# Mutating an antibody interface against a UPF0033 domain protein

The starting design is an antibody Fv, a pair of heavy and light variable domains, modelled against a UPF0033 domain-containing protein from Acetobacteraceae. Its heavy chain rests on a target helix, while its light chain holds the preceding loop and reaches a second helix. Every structure and outcome described here comes from computation, not from measurement.

Target sequence: MNDALMPEQHNGTSATALDITAEKCPMTFVRTRLALDVLAPGGLLAVRLMGEEPHRNVSRSARALGHSIVADTPQPDGSVVLTIRKKEASPTPA

Starting design: VH: EVQLVQSGAEVKKPGSSVKVSCKASGGTFRFSAFSWVRQAPGQGLEWMGAIIPFNGTINYAQKFQGRVTITADESTSTAYMELSSLRSEDTAVYYCARRELDGPGLQYWGQGTLVTVSS VL: NFMLTQPHSVSESPGKTVTISCTRSSGSISNYYVQWYQQRPGSAPTTVIYEDTKRPSGVPDRFSGSIDSSSNSASLTISGLKTEDEADYYCQSSDTNPPIMVFGGGTKLTVL

Modelled complex:
Amino acid sequence: MNDALMPEQHNGTSATALDITAEKCPMTFVRTRLALDVLAPGGLLAVRLMGEEPHRNVSRSARALGHSIVADTPQPDGSVVLTIRKKEASPTPA
Amino acid sequence: EVQLVQSGAEVKKPGSSVKVSCKASGGTFRFSAFSWVRQAPGQGLEWMGAIIPFNGTINYAQKFQGRVTITADESTSTAYMELSSLRSEDTAVYYCARRELDGPGLQYWGQGTLVTVSS
Amino acid sequence: NFMLTQPHSVSESPGKTVTISCTRSSGSISNYYVQWYQQRPGSAPTTVIYEDTKRPSGVPDRFSGSIDSSSNSASLTISGLKTEDEADYYCQSSDTNPPIMVFGGGTKLTVL
């Protein structure tokens, strides 16, 4: 894990991009959740967001769903790019 | 068009339970948040909880935790709210409301279901 | 948890403009989308404003929504008032952890 500006992409690994800098709660979480839900297990989602509340909410919500934050990169314009790795497939369904 | 049709009015005794249904048409049922909101006579709107059928996410308002059960059936495109241990103050119109998560954040309302709790 | 505070009632004459306020008790209102609902007597609510300022199809452009960060409030403005606008109006907003929906107490609009 690192704080590189191009999360996971700089070494040939790509991330799906999502820009929610113009969104507010609950849509910041809604858009992020939908993107994560359709992503393949182990895949990367790069979320650009603006503001303290979306940063906290998206980070907390992604972790609560079992995903990991692999980069948290401040941008010159005051936005942040969170790179989220979708959890791996569950080994045993109930 | 998006449409929500709720089950009919009910009269219940204190201590019993009620289960209200909300049949959805139009849009994508599983990618919606279904909220339940009640309105006692002459009073305002009070949120009870919500479900997202796609992943089974359920959130309840703290006031109703332990008495309300919200469920959804994708095969019939129907959301349900069950309120147990009914009291007279539970007399209200119960609304379902739908917000499509894969589109604009616009919310649609059912017609309401009057539940009267009396001896 | 937070509260949304609205005036209990407002009134104004046909053709005039009214503004209904909605003040959020905690958290910055500008961080959370605000919706406005109209409810006529005996009817279910209907959405007149969503995502702060947007109108659903069929809602006339004399309905508008706004956000004022300095007073931590949202407003519904209805210009060119018509008698059919007489209704109860509710603001609604959200929180994120856990996700909750909160309604204002409602405002009775009388068109005299």

Residues are numbered sequentially along each chain. In the heavy chain, F31, F54, N55 and L101 lie against target L34, D37, R33 and V30, respectively. In the light chain, N31 and Y33 form backbone-to-backbone hydrogen bonds with target C25, and D52 makes a salt bridge to target K24. On the second helix, light T96 meets target E53 and N57, and light N97 meets target R60.

Each variant is built from and compared with the baseline, the best design so far, which is initially the starting design.

## CDR-H3 and the contacts around the target loop

Variant 1 makes the mutation heavy D102L in CDR-H3, where the aspartate only grazes target L34. The change is computed to be strongly unfavorable, and no reliable pose emerges. Although leucine seems a natural partner for another leucine, the aspartate may matter for its charge or for the shape of the antibody loop.

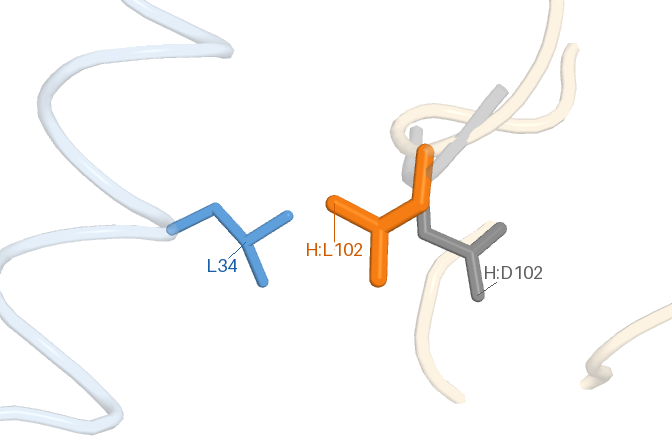
Heavy D102L near target L34, overlaid on the baseline pose, with the old side chain gray, the new one orange and the target blue. Here and below, any dashes link polar atoms that lie close in one sampled model; the description keeps to bonds found in a majority of the models.

Variant 2 combines heavy R99S, heavy L101R and light Y33I. Heavy R99 brushes target P26 and M27, while heavy L101 covers V30 and has a backbone hydrogen bond to target R31. Light Y33 hydrogen bonds with target E23 and C25 and lies against E23, K24 and M27. Together the mutations are predicted to diminish binding sharply. The antibody cannot be placed with confidence; lost leucine and tyrosine packing is a plausible cause, but neither is isolated.

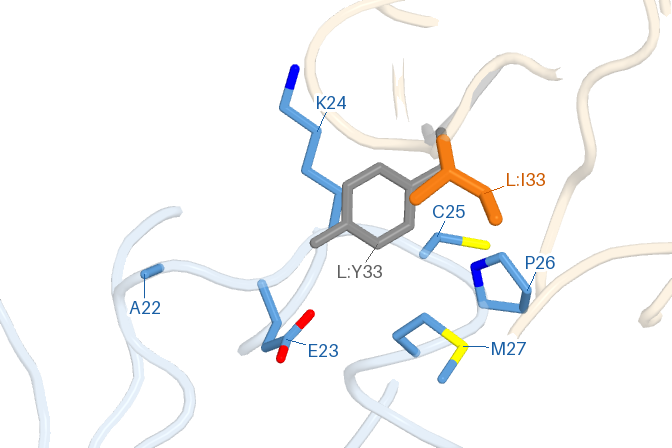
Light Y33I overlaid on the baseline pose, beside target A22 through M27.

Variant 3 carries heavy N55I, light Y32F and light D52S. Heavy N55 rests on target R33, light Y32 on C25 and E53, and light D52 pairs with K24. This set is computed to be highly unfavorable, leaving the pose uncertain. Each mutation removes a polar or charged group, and any of those losses could contribute.

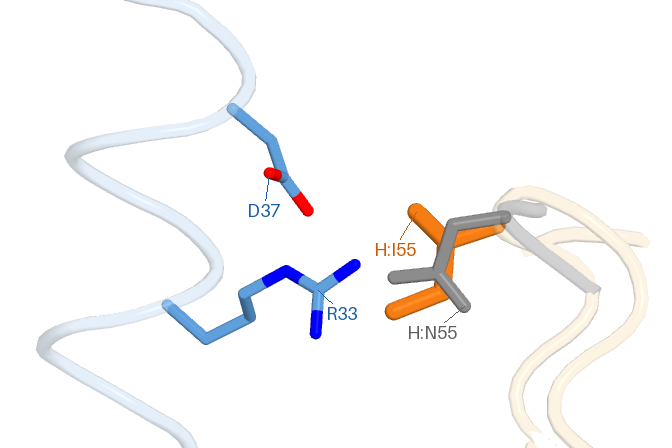
Heavy N55I overlaid on the baseline pose, with target R33 and D37.

Variant 4 is light Y32K alone, replacing the CDR-L1 ring that lies on target C25 and E53. It is predicted to diminish binding greatly, and yields no dependable complex. Lysine could in principle pair with the glutamate, but the result suggests that packing on the cysteine is worth more here than an opposite charge.

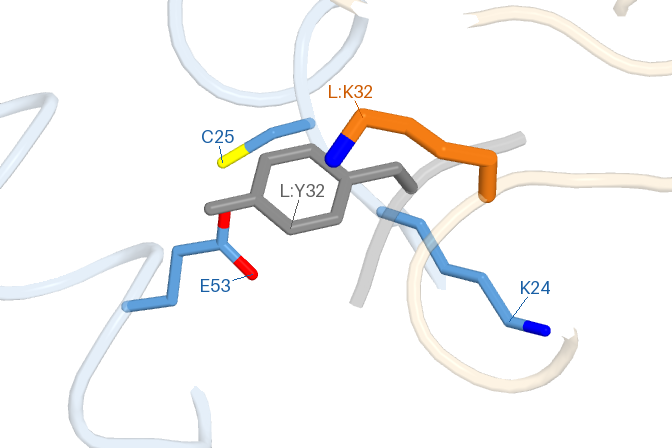
Light Y32K with target K24, C25 and E53.

Variant 5 brings together heavy R99K, heavy D102T and light Y33P. The heavy residues have only glancing contacts, whereas the tyrosine sits along the target loop. The combination is computed to be very unfavorable, with no trustworthy pose. Proline lacks a backbone NH and restricts the chain, so it may disrupt the pairing with target C25, although the heavy mutations could also matter.

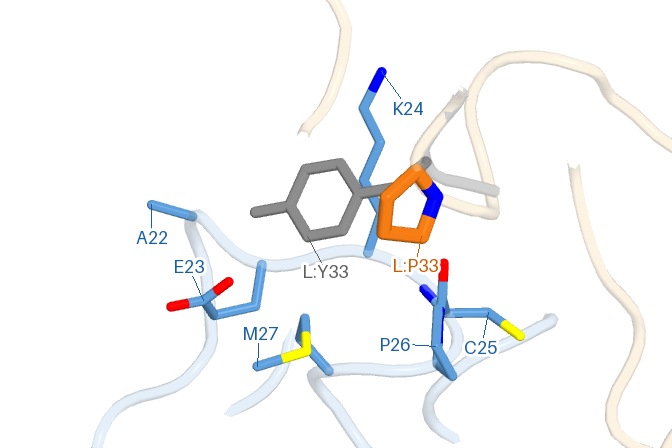
Light Y33P overlaid on the baseline pose, along target A22 through M27.

In variant 6, light S94K replaces a small CDR-L3 residue that sits against target P26. The mutation is predicted to diminish binding severely. No clear placement is found, perhaps because a long, charged side chain cannot fit beside the proline.

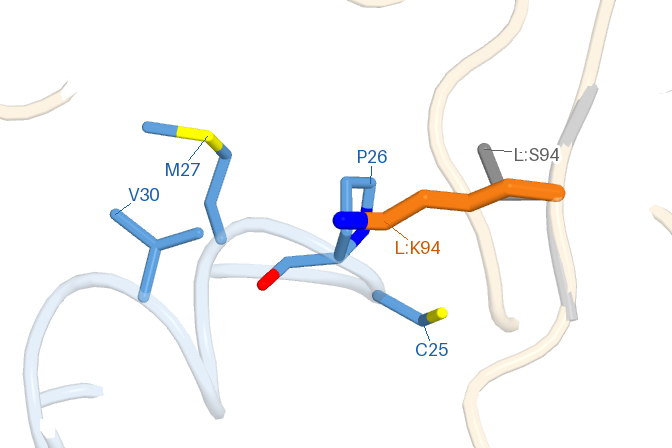
Light S94K overlaid on the baseline pose, with target C25, P26, M27 and V30.

Variant 7 joins light Y33I, D52T and S94R, changing the ring on the target loop, the partner of target K24 and the serine beside target P26. These are computed to be strongly unfavorable together, and the pose is unresolved. Lost packing, lost charge pairing and crowding are all possible explanations.

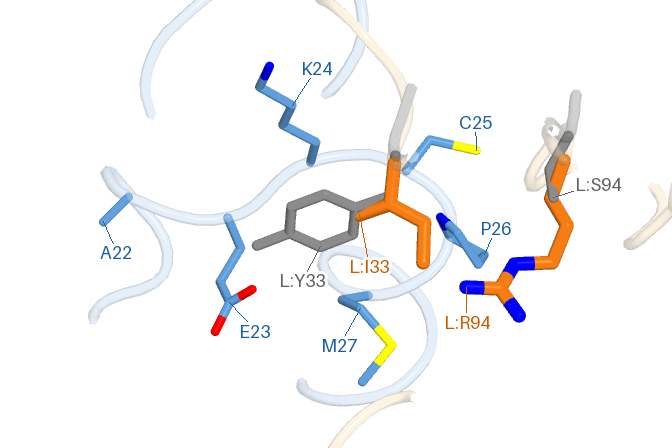
Light Y33I and S94R overlaid on the baseline pose, beside target A22 through M27.

## The target helix from P26 to D37

Variant 8 introduces heavy F31R, N55W and D102E. In the baseline, heavy F31 lies on target L34, heavy N55 lies on R33, and heavy D102 skims L34. The set is predicted to boost binding greatly, and all three mutations enter the baseline.

Heavy W55 spreads over target V30, R33 and L34 and hydrogen bonds to D37, while heavy E102 rests on L34. Heavy R31 has no stable contact, and the backbone hydrogen bond between heavy G103 and target R31 disappears. Tryptophan plausibly suits this helix because it combines a broad nonpolar face with an NH that can donate to aspartate. This variant alone cannot divide the credit among the mutations.

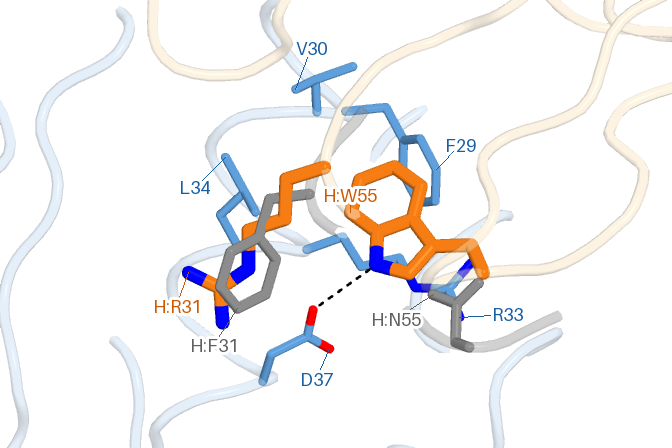
Heavy N55W and F31R with target F29, V30, R33, L34 and D37.

Variant 9 applies light S94R to the new baseline, where the serine lightly touches target C25 and P26. Arginine is computed to be highly unfavorable and gives no reliable pose. As with lysine, a long cationic side chain seems poorly accommodated here.

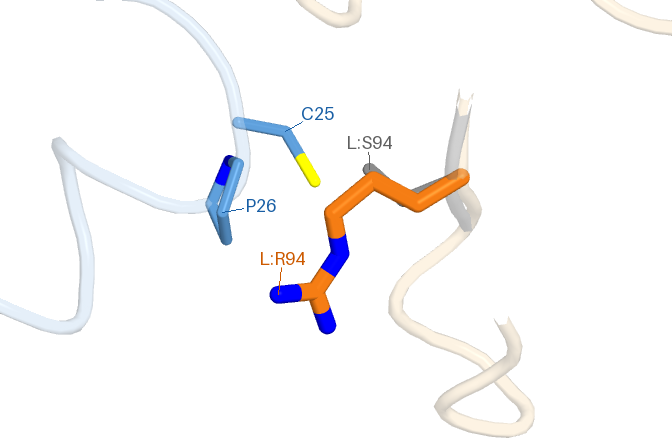
Light S94R overlaid on the baseline pose, with target C25 and P26.

Variant 10 makes heavy F54L in CDR-H2, replacing a ring that lies against target D37. The mutation is computed to be strongly favorable and is carried forward. The leucine has only faint contact with target L34 and D37, so added packing does not explain the gain. Removing a bulky nonpolar ring from beside a carboxylate may help, but that is conjecture.

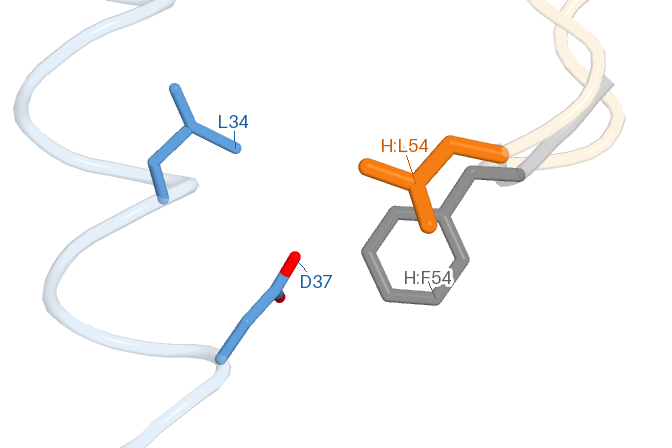
Heavy F54L with target L34 and D37.

## The light chain at target K24, C25 and E53

Variant 11, light D52Q, changes the CDR-L2 aspartate that forms the salt bridge with target K24. It is predicted to diminish binding markedly. The glutamine finds no lasting partner and the antibody adopts a different pose, suggesting that contact with the lysine helps position the light chain.

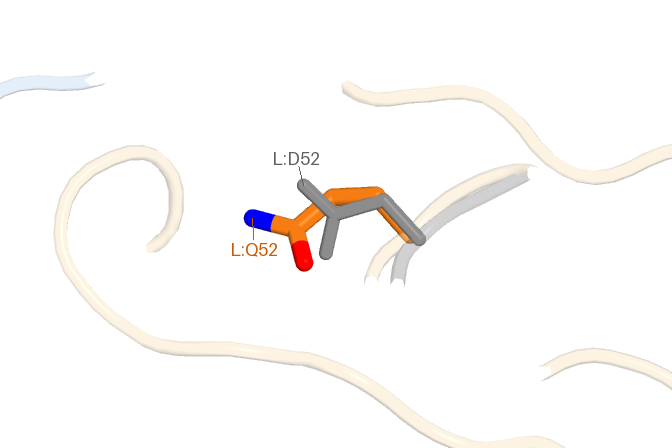
Light D52Q, with the baseline antibody overlaid on the variant's pose.

Variant 12 is light D95E, at a CDR-L3 position that just reaches target C25. Predicted binding is essentially unchanged, and the baseline keeps its aspartate. The glutamate makes the same marginal contact, while light T96 loses its hydrogen bond to target E53. That bond appears dispensable in this setting.

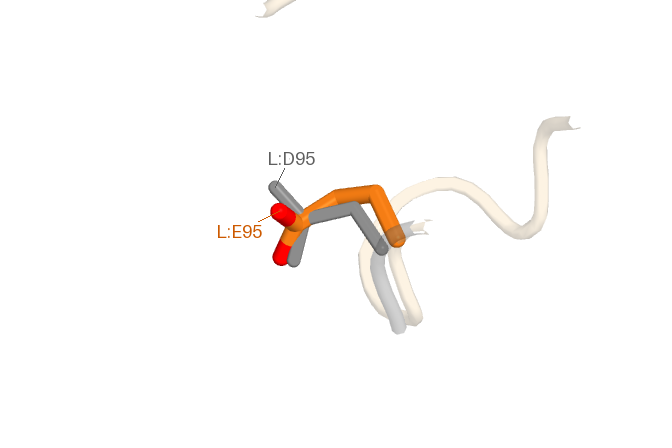
Close-up of light D95E.

Variant 13 combines light N31G, Y32N and S94D. Light N31 and Y32 both touch target C25 and E53, and light S94 grazes C25 and P26. The result is computed to be unfavorable. Glycine keeps the backbone bond to C25, asparagine still lies against C25, and aspartate rests on P26. However, positions 31 and 32 no longer cover target E53, and light T96 loses its contacts with C25, E53 and N57. The looser hold on the second helix probably outweighs a new contact between heavy W55 and target F29.

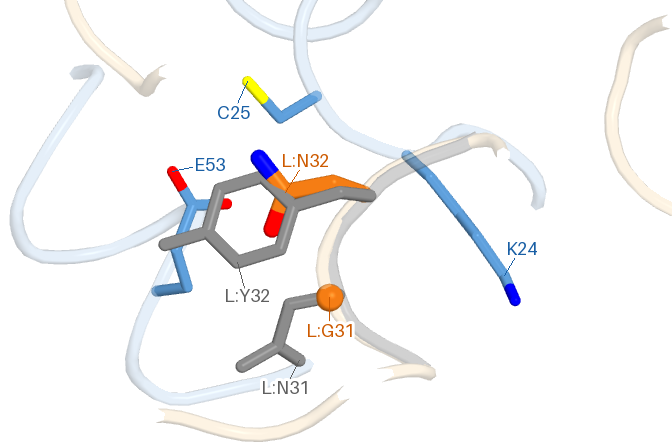
Light N31G and Y32N with target K24, C25 and E53.

## Packing across both chains

Variant 14 contains heavy L101W, heavy E102V and light S30E. Heavy L101 covers target V30 and L34, heavy E102 also meets L34, and light S30 has a backbone hydrogen bond to K24. The mutations are predicted to diminish binding steeply, and no convincing pose remains. Crowding by tryptophan or loss of the acid at heavy 102 could be responsible, though the light mutation cannot be excluded.

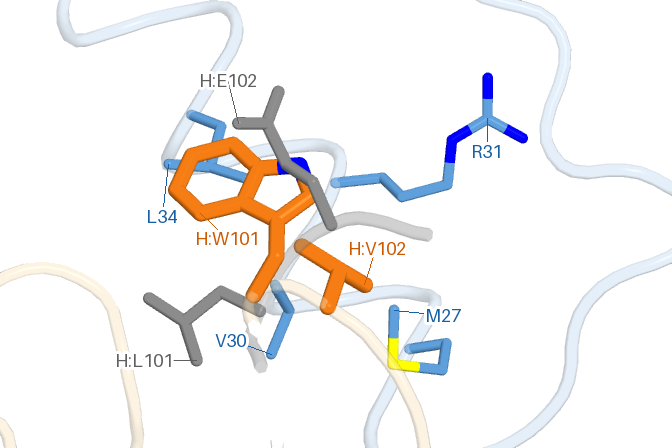
Heavy L101W and E102V overlaid on the baseline pose, with target M27, V30, R31 and L34.

Variant 15 makes heavy R99F, light Y32L and light D52L. The arginine has no persistent target contact, the tyrosine lies on C25 and E53, and the aspartate pairs with K24. The set is computed to be about neutral and is not kept.

Heavy F99 now meets target M27, light L32 meets C25, and light L52 lies along K24. Target E53 gains a salt bridge to light R24 and a hydrogen bond to light N31, and light S94 settles against P26. Meanwhile, light Y33 loses its packing on E23, and light T96 loses its C25 contact and E53 hydrogen bond. The new interactions seem to offset the losses, including that of the K24 salt bridge.

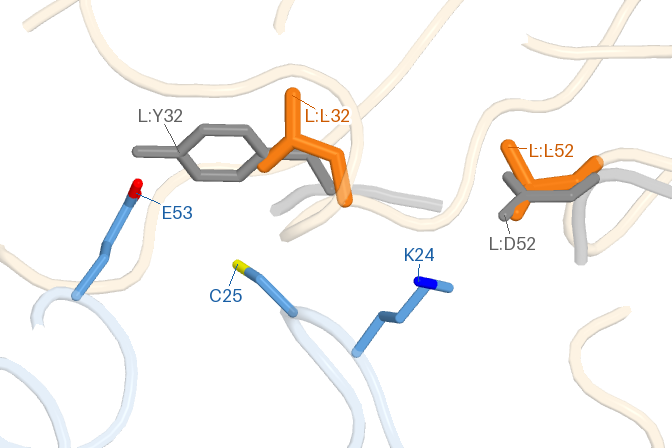
Light Y32L and D52L with target K24, C25 and E53.

Variant 16, heavy W55K, replaces the indole that spans target V30, R33 and L34 and bonds to D37. This is computed to be very unfavorable. Lysine retains only packing against D37, and light Y32 loses contact with E53. Because the mutation stands alone, it supports the inference that broad coverage of the helix matters more here than a positive charge near the aspartate.

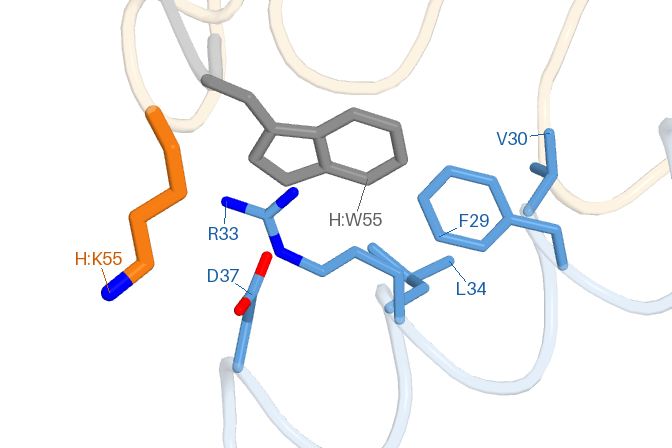
Heavy W55K with target F29, V30, R33, L34 and D37.

Variant 17 combines heavy R31Q with light Y32F and Y33R. Heavy R31 brushes target L34, light Y32 covers C25 and E53, and light Y33 engages E23, K24, C25 and M27. The combination is predicted to diminish binding greatly. The pose shifts: light R33 rests on target M1 and hydrogen bonds to T21, light F32 skims R48, and heavy Q31 skims E52. Light T96 leaves C25 and N57. Losing light Y33 may release the loop, although that position is never mutated alone.

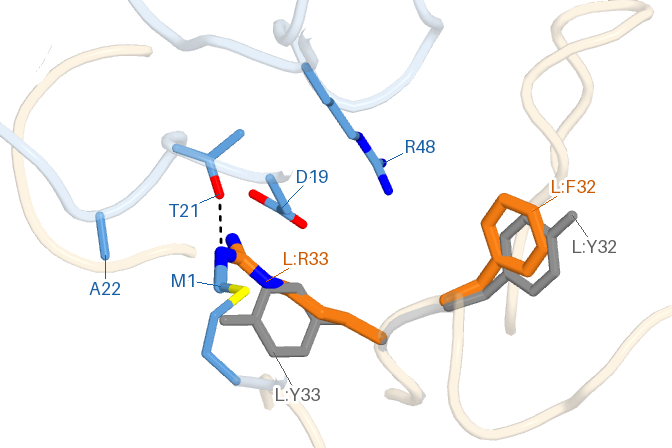
Light Y33R and Y32F with target M1, D19, T21, A22 and R48, the baseline antibody overlaid on the variant's pose.

## The whole interface

The best design is variant 10, which carries heavy F31R, F54L, N55W and D102E with an unchanged light chain. Its interface is modelled with confidence, and it is predicted to bind far better than the start.

Final design: VH: EVQLVQSGAEVKKPGSSVKVSCKASGGTFRRSAFSWVRQAPGQGLEWMGAIIPLWGTINYAQKFQGRVTITADESTSTAYMELSSLRSEDTAVYYCARRELEGPGLQYWGQGTLVTVSS VL: NFMLTQPHSVSESPGKTVTISCTRSSGSISNYYVQWYQQRPGSAPTTVIYEDTKRPSGVPDRFSGSIDSSSNSASLTISGLKTEDEADYYCQSSDTNPPIMVFGGGTKLTVL

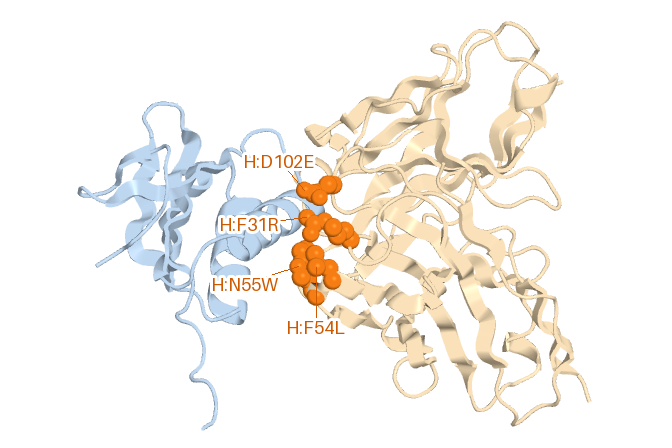
The final complex, with the target pale blue, the antibody pale orange and side chains that differ from the start as orange spheres.

On the target helix bearing V30, R33, L34 and D37, the predictions favor tryptophan at heavy 55, for broad packing and a hydrogen bond, and leucine over phenylalanine at heavy 54. Leucine at heavy 101 and an acidic residue at heavy 102 complete this patch. Heavy R31 has little contact, and its own contribution is unknown.

On the target loop, they favor keeping the backbone bonds of light S30, N31 and Y33, with tyrosine at light 33 and a side chain at light 32 that packs well against C25. Light 52 should engage target K24: aspartate does so through charge, and leucine is tolerated in one combination. Light N31, Y32, T96 and N97 maintain the hold on target E53, N57 and R60.

The predictions disfavor lysine or arginine in place of the small light S94, lysine at light 32 or heavy 55, glutamine at light 52 and leucine at heavy 102. Even beside this target's acidic residues, they favor a well-packed side chain over a simple opposite charge.